The site poses a mixed chemical problem: aromatic rings, which are readily shielded from water, lie among polar and charged groups, which need partners when buried. It spans helices and loops of a phosphopantetheine-binding protein from an unclassified Streptomyces, and the binder is a nanobody. All structures and binding effects here are predicted by computation, and none is measured.

Target sequence: MVSSGNTVGGPTTEEMLRIIWQDVLEVPRVEYSDNFFDLGGHSVLLHTVREEMRTRMGADVPLTDLFTYPTIDAVAAHLRDQRGVSDGPVR

Starting nanobody: QVQLQESGGGLVEAGGSLRLSCLGSGLTSSLRLVGWFRQAPGKEREFVASIDISDPSTNYADSVKGRFTISRDNAKNTVYLQMSSLKPEDTAVYYCAGTWRRKPAVWGQGTQVTVSS

Folding the sequences together gives this model.
Amino acid sequence: MVSSGNTVGGPTTEEMLRIIWQDVLEVPRVEYSDNFFDLGGHSVLLHTVREEMRTRMGADVPLTDLFTYPTIDAVAAHLRDQRGVSDGPVR
Amino acid sequence: QVQLQESGGGLVEAGGSLRLSCLGSGLTSSLRLVGWFRQAPGKEREFVASIDISDPSTNYADSVKGRFTISRDNAKNTVYLQMSSLKPEDTAVYYCAGTWRRKPAVWGQGTQVTVSS
Repeated sequence: MVSSGNTVGGPTTEEMLRIIWQDVLEVPRVEYSDNFFDLGGHSVLLHTVREEMRTRMGADVPLTDLFTYPTIDAVAAHLRDQRGVSDGPVR
Repeated sequence: QVQLQESGGGLVEAGGSLRLSCLGSGLTSSLRLVGWFRQAPGKEREFVASIDISDPSTNYADSVKGRFTISRDNAKNTVYLQMSSLKPEDTAVYYCAGTWRRKPAVWGQGTQVTVSS
């Protein structure tokens, strides 16, 4: 889902999230451990992040997950956990 | 460790007001932001309002701007959501949540608000 064969080793989940966050927050650089709200993010922008994740990554997560996991590292880990336990409820 | 508890929900007529409270032990250092969300039956939980703890800026969903006010009382470790001009569409379970720099957010249990027409 992160890569569909454009290049060998296409972008990781974290790299895609970084591109999305940089675009949505309009900042030149985001580190994986940066907190979304420290970078000038606010909760209204999470709707835009969610839509970008759906369209660019094929990832469909609730807004509450994006609020709950405020760093790229945490979101990426959460997405991986969902793949491993896709039968369980997601809040 | 932090625990959040919402209160203040209830039944109110359209046009009325309610104040929700989010009481949290440990609303202290490193807490970044407190948010209110709501979930109507059959819908996703949606953002309502948030307040930054260290730099008291606020944000509101368009649907509640001008009607709801978020505020805090640090002496009481409490964040408030003052809701005015309530509409039936505001009927939902309201949740508060706190975020930290390096930890997942903590969510409260929710408080029901029902606005009758």

Numbering is sequential along each chain rather than by an antibody scheme. Every swap is in the binder, and each mutant is built on and compared with the running best, initially the starting nanobody.

Q: What happens with tryptophan in place of Leu33 (CDR1) and leucine in place of Ala105 (CDR3)?

A: Predicted binding is greatly reduced. Leu33 rests against target Phe37 and Phe67, while Ala105 meets target Phe67 and Thr68. The larger side chains may not fit, but the mutant cannot be placed reliably.

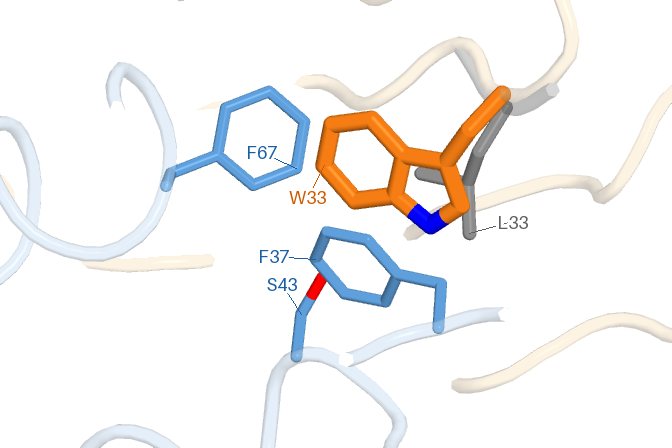
Tryptophan in place of Leu33, overlaid on the earlier pose near target Phe37, Ser43 and Phe67, with old side chains gray, new ones orange and target residues blue. Here and below, any dashes link polar atoms that lie close in one sampled model; only those that persist from model to model count as bonds in the text.

Q: What about aspartate in place of Gly35 (CDR1) and phenylalanine in place of Ala97 (CDR3)?

A: The mutant ranks far worse. Gly35 grazes target Phe67, and Ala97 lies against it. The new pose is uncertain, though charge or bulk could be unwelcome beside that ring.

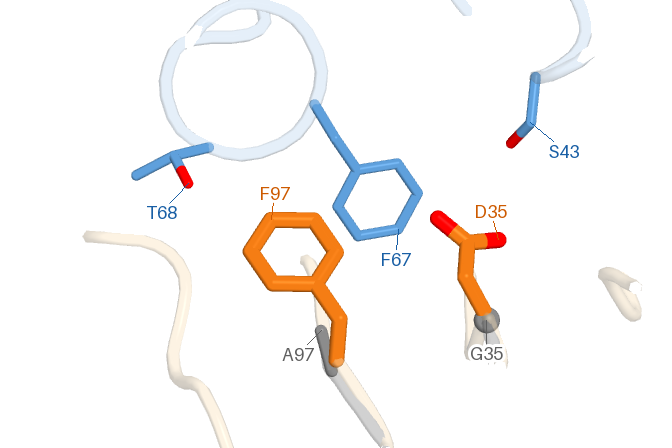
Aspartate 35 and phenylalanine 97, overlaid on the earlier pose near target Ser43, Phe67 and Thr68.

Q: How does arginine in place of both Gly35 and Ser50 (CDR2) fare, with methionine in place of Ala97?

A: The calculation strongly disfavors it. Ser50 only brushes target Ser43, and the other two adjoin target Phe67. All three small residues grow, suggesting crowding, but no dependable pose emerges.

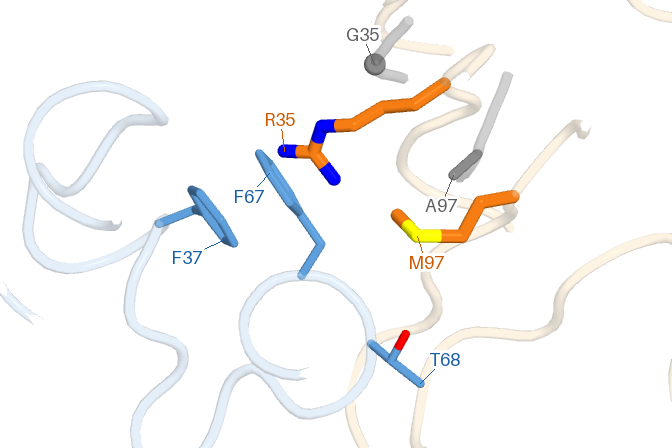
Arginine 35 and methionine 97, with target Phe37, Phe67 and Thr68.

Q: What follows from isoleucine in place of Thr99 and phenylalanine in place of Pro104, both in CDR3?

A: Predicted binding is reduced. Thr99 touches target Phe37 and Phe67, and Pro104 leans on target Tyr69. Losing proline may loosen the loop, although the uncertain pose leaves the cause open.

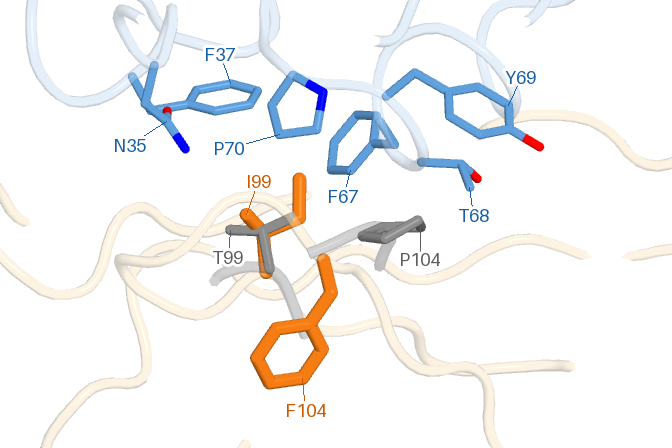
Isoleucine 99 and phenylalanine 104, with target Phe37, Phe67 and Tyr69.

Q: How does CDR1 take isoleucine in place of Arg32 and tryptophan in place of Leu33?

A: This mutant ranks worse. Isoleucine cannot keep Arg32's salt bridge to target Asp38, and tryptophan needs more room than leucine. Without a trustworthy pose, either could be responsible.

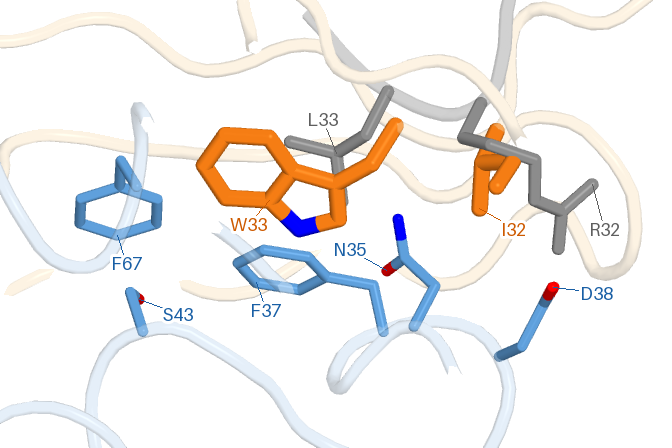
Isoleucine 32 and tryptophan 33, with target Phe37, Asp38 and Phe67.

Q: And phenylalanine in place of Leu33, with serine in place of Ala105?

A: The pair is disfavored by the calculation. Both original residues touch target Phe67, where serine's hydroxyl may lack a partner. The new contacts cannot be established.

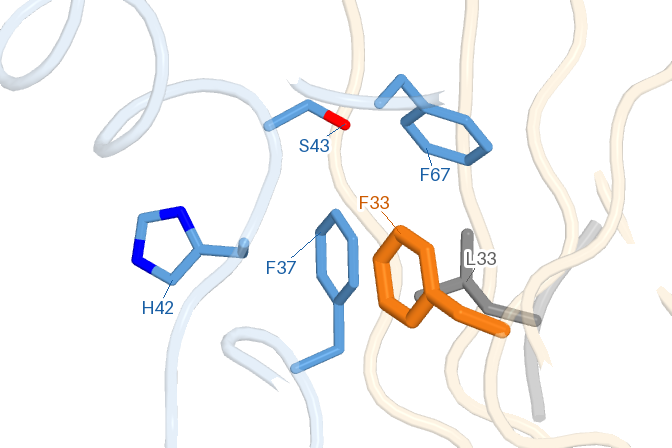
Phenylalanine in place of Leu33, with target Phe37, His42, Ser43 and Phe67.

Q: What comes of aspartate in place of Leu33 and valine in place of Pro104?

A: The mutant ranks far worse, so the starting nanobody remains the running best. Burying a carboxylate against the target's phenylalanines would be costly, and proline's fit against target Tyr69 may also be missed. The pose is too doubtful to tell.

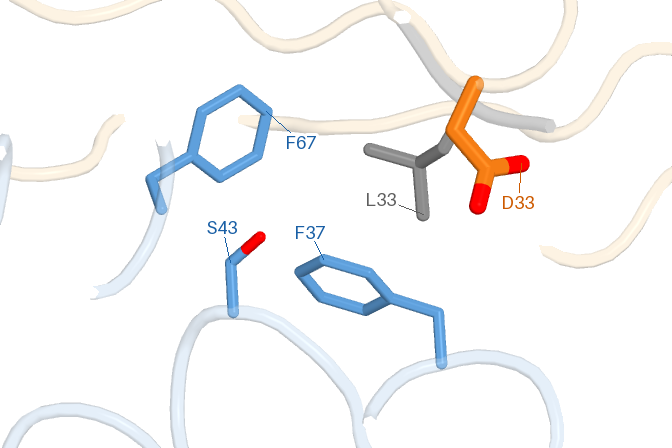
Aspartate in place of Leu33, overlaid on the earlier pose near target Phe37, Ser43 and Phe67.

Q: How does CDR2 take arginine in place of Asp52 and valine in place of Asn59?

A: Predicted binding is improved, and this becomes the running best. Asp52 has no lasting contact, whereas arginine's long side chain can donate hydrogen bonds and engages the backbone of target Phe37 and Gly41. Valine keeps Asn59's contact with target His42 and adds target Val44. Together these apparently outweigh the loss of binder Arg101's salt bridge to target Asp38.

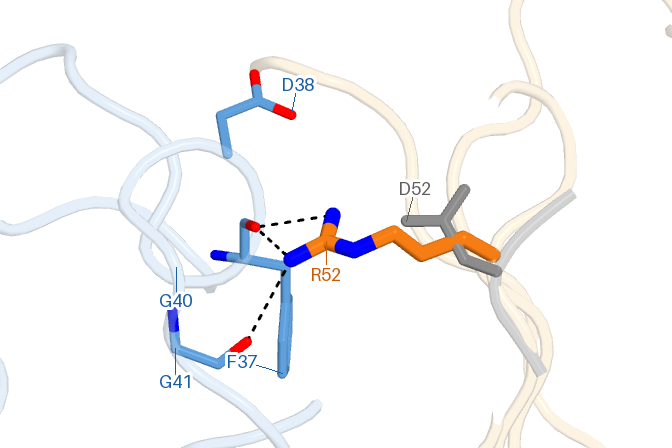
Arginine in place of Asp52, with target Phe37, Asp38, Gly40 and Gly41.

Q: What about leucine in place of Arg101, threonine in place of Arg102 and glycine in place of Pro104, all in CDR3?

A: Predicted binding is sharply reduced. Leucine merely touches target Asn35, whose backbone hydrogen bond with position 101 is gone, and threonine loses a faint contact with target Ser33. Glycine gives up target Tyr69, while binder Ala105 loses its backbone bond to target Thr68. A more flexible loop may explain this.

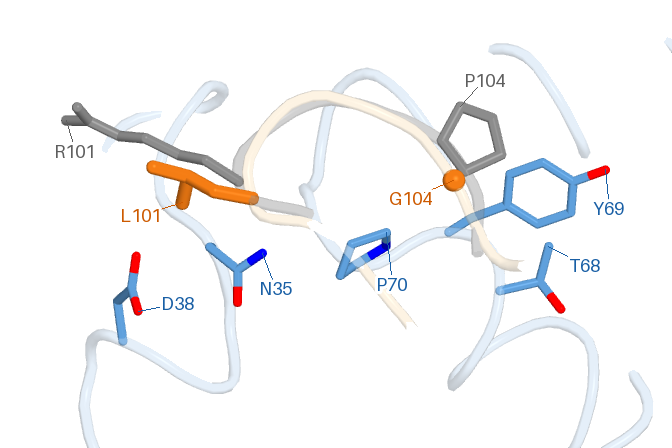
Leucine 101 and glycine 104, with target Asn35, Thr68 and Tyr69.

Q: What is the effect of threonine in place of Val59 and asparagine in place of Lys103 (CDR3)?

A: Predicted binding is essentially unchanged, and the running best stands. Threonine, shaped like valine, still meets target His42 and Val44. Position 103 only skims target Thr68 and Pro70 with either residue.

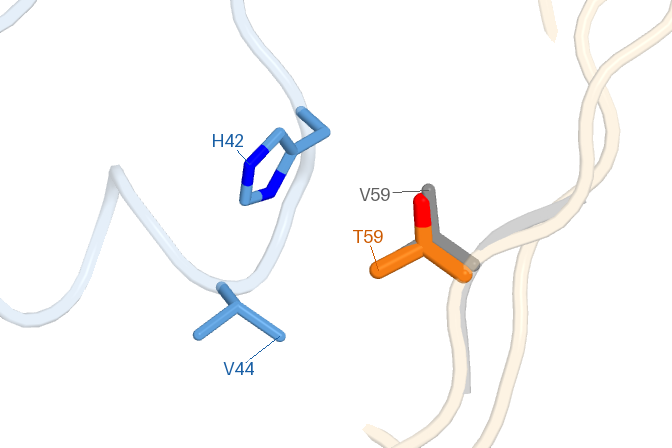
Threonine in place of Val59, with target His42 and Val44.

Q: What results from serine in place of Trp100 and glycine in place of Lys103, both in CDR3?

A: The mutant ranks better, and both swaps are carried forward. Position 100 keeps its backbone hydrogen bond to target Asn35, which needs no indole ring, and position 103 stays marginal. The contacts do not explain the gain.

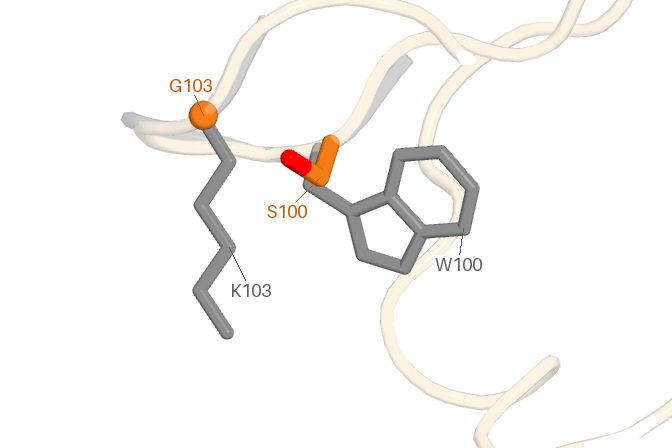
Serine 100 and glycine 103, with no target residue close enough to draw.

Q: How about valine in place of Leu33 and lysine in place of Pro104?

A: The calculation disfavors them. Valine still reaches target Phe37 and Phe67, and lysine keeps target Tyr69 while adding Thr68. The contacts offer no clear reason, though valine fills less space and lysine lacks proline's rigidity.

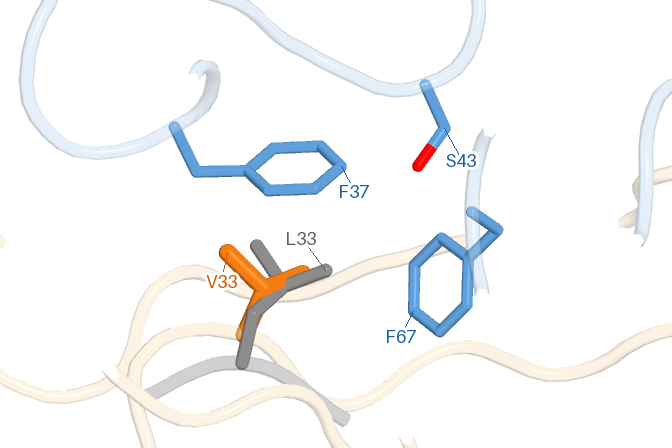
Valine in place of Leu33, with target Phe37, Ser43 and Phe67.

Q: What happens with tyrosine in place of Leu33, asparagine in place of Gly35 and aspartate in place of Ser50?

A: This ranks far worse. Tyrosine bonds to target Phe37's backbone but loses Phe67, which asparagine now contacts. Asparagine and aspartate both hydrogen-bond to target Ser43, while binder Arg52 loses its bond to target Phe37. The new bonds may not repay the cost of burying polar groups.

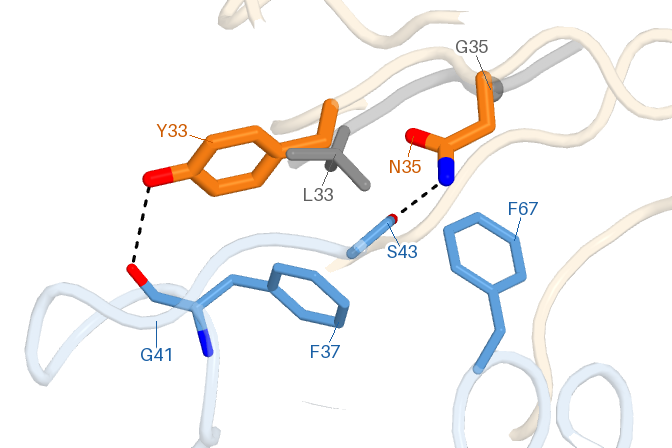
Tyrosine 33 and asparagine 35, with target Phe37, Ser43 and Phe67.

Q: What about phenylalanine in place of Arg32, tyrosine in place of Leu33 and isoleucine in place of Thr99?

A: The calculation favors this mutant, which becomes the running best. Phenylalanine trades the salt bridge to target Asp38 for contact with Asn35, Phe37 and Asp38. Binder Arg101 regains that bridge but loses its backbone bond to target Asn35.

Tyrosine keeps both target phenylalanines, adds His42, and hydrogen-bonds to Ser43's side chain and backbone. Isoleucine spans target Phe37 and Phe67, where threonine by now touches only Phe67. Fuller burial of these rings plausibly helps, but no swap earns the credit alone. Tyr33 and Ile99 also occur in disfavored mutants, so their companions seem to matter.

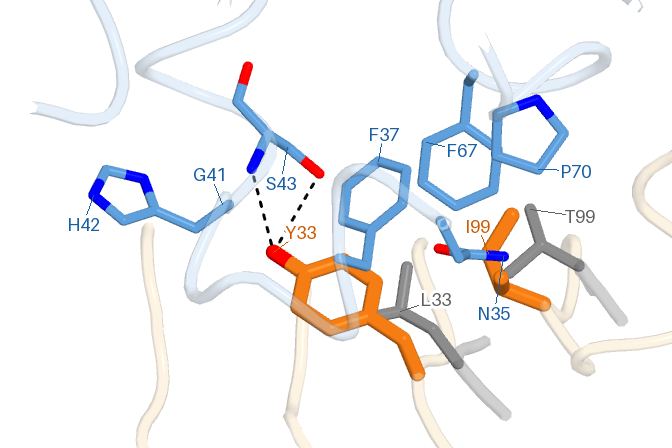
Tyrosine 33 and isoleucine 99, with target Phe37, His42, Ser43 and Phe67.

Q: What follows from leucine in place of Ile53 (CDR2), tyrosine in place of Val59 and asparagine in place of Arg101?

A: Predicted binding is improved, and the running best takes all three. Position 53 has no persistent contact before or after. Tyrosine keeps target His42 but drops Val44. Asparagine exchanges the salt bridge for hydrogen bonds to target Asn35 and Asp38, which may suit this polar edge better.

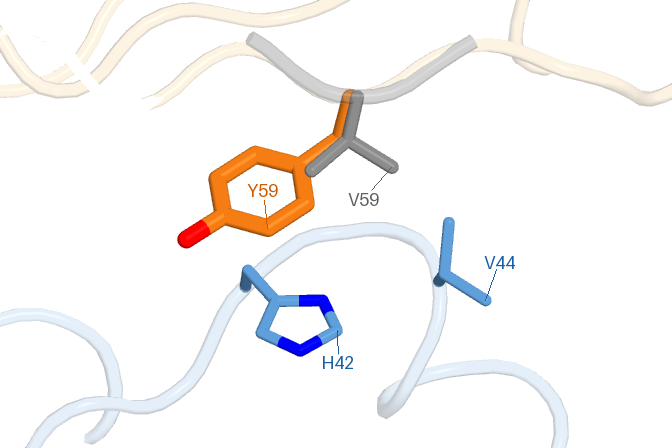
Tyrosine in place of Val59, with target His42 and Val44.

Q: How do threonine in place of Tyr59, leucine in place of Ile99 and methionine in place of Gly103 fare?

A: They are heavily disfavored. Threonine recovers target Val44, and methionine reaches target Pro70, Thr71 and Ala74, but leucine loses the Pro70 contact that Ile99 now makes. Binder Phe32 leaves target Asp38, and hydrogen bonds from binder Ser50 to target Ser43 and binder Ser100 to target Asn35 vanish. The added contacts seem to come at the expense of the wider fit.

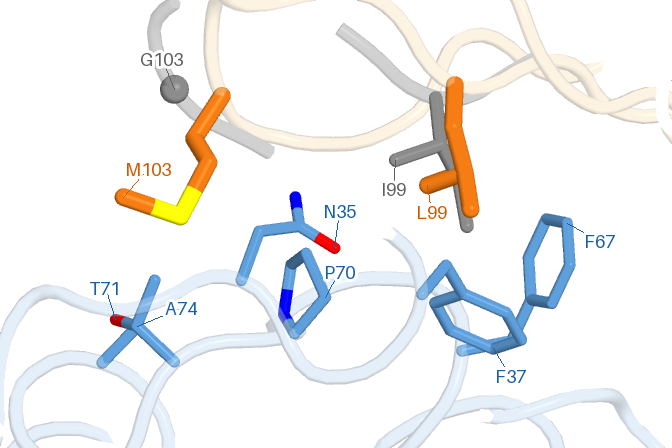
Leucine 99 and methionine 103, with target Phe37, Phe67, Pro70 and Thr71.

Q: What comes of aspartate in place of Tyr33 and glycine in place of Ala97?

A: Predicted binding is greatly reduced. Of tyrosine's partners, aspartate retains only target Phe37, and glycine scarcely reaches the target Phe67 that alanine rests on. Binder Trp107 gains contact with that ring, but binder Asn101 loses its bond to target Asn35. The aromatic patch is probably left poorly covered.

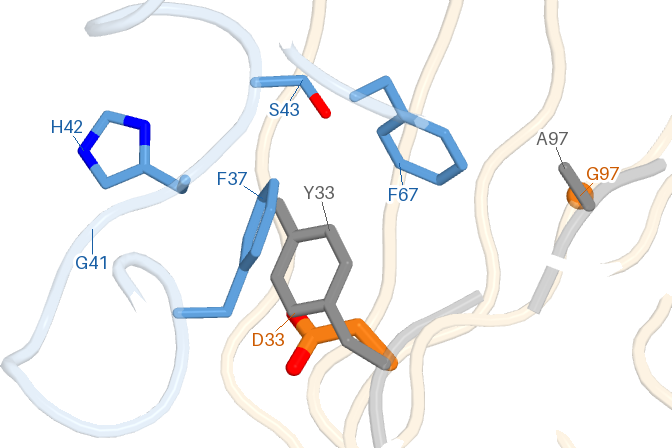
Aspartate 33 and glycine 97, with target Phe37, His42, Ser43 and Phe67.

Q: And alanine in place of Gly35, leucine in place of Ser50 and valine in place of Ile99?

A: The mutant ranks far worse. Alanine adds bulk near target Phe67, leucine lacks serine's hydroxyl for target Ser43, and valine has less reach than isoleucine. With no reliable pose, these explanations remain tentative.

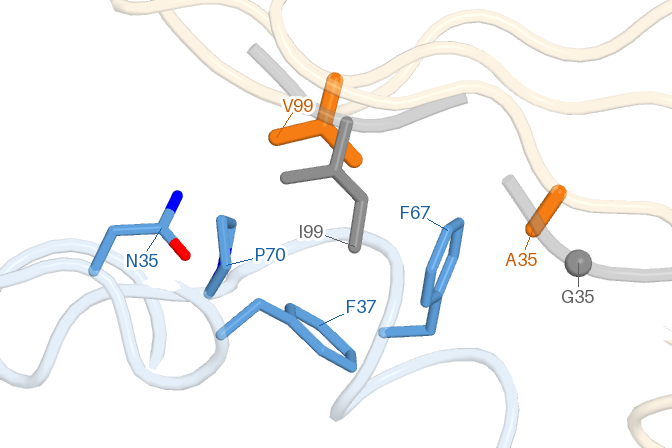
Alanine 35 and valine 99, with target Phe37, Phe67 and Pro70.

The overall best carries Phe32, Tyr33, Arg52, Leu53, Tyr59, Ile99, Ser100, Asn101 and Gly103. It ranks far better than the start, and its interface is predicted with confidence.

Final nanobody: QVQLQESGGGLVEAGGSLRLSCLGSGLTSSLFYVGWFRQAPGKEREFVASIRLSDPSTYYADSVKGRFTISRDNAKNTVYLQMSSLKPEDTAVYYCAGISNRGPAVWGQGTQVTVSS

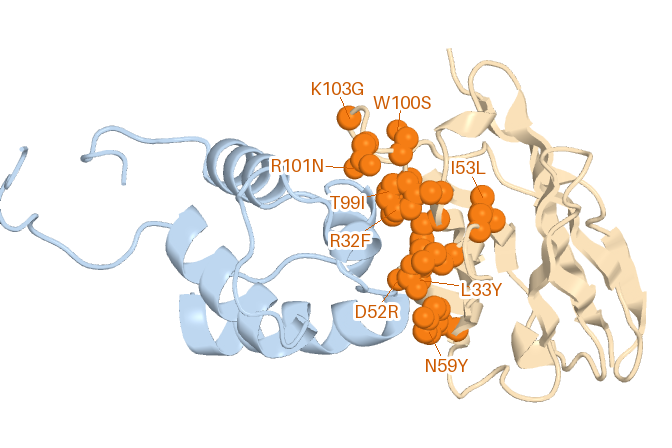
The final complex, with the target pale blue, the binder pale orange and side chains that differ from the start as orange spheres.

The predictions favor a close nonpolar cover over target Phe37 and Phe67, supplied by binder Phe32, Tyr33, Ala97, Ile99 and Ala105. Around it they favor hydrogen-bonding side chains: binder Tyr33 and Ser50 for target Ser43, Arg52 for the backbone of target Phe37 and Gly41, and Asn101 for target Asn35 and Asp38. Binder Pro104 lies on target Tyr69, and binder Tyr59 on target His42. The unaltered framework also contributes, with its Phe37 and Trp107 against the target's Thr64–Thr68 stretch and its Glu44 paired with target Arg50.

The predictions disfavor mutants with aspartate or tryptophan at binder position 33, anything larger than glycine at 35, or replacements for Ser50, Ala97, Pro104 or Ala105. Since those swaps always come with others, each is a caution rather than an isolated effect.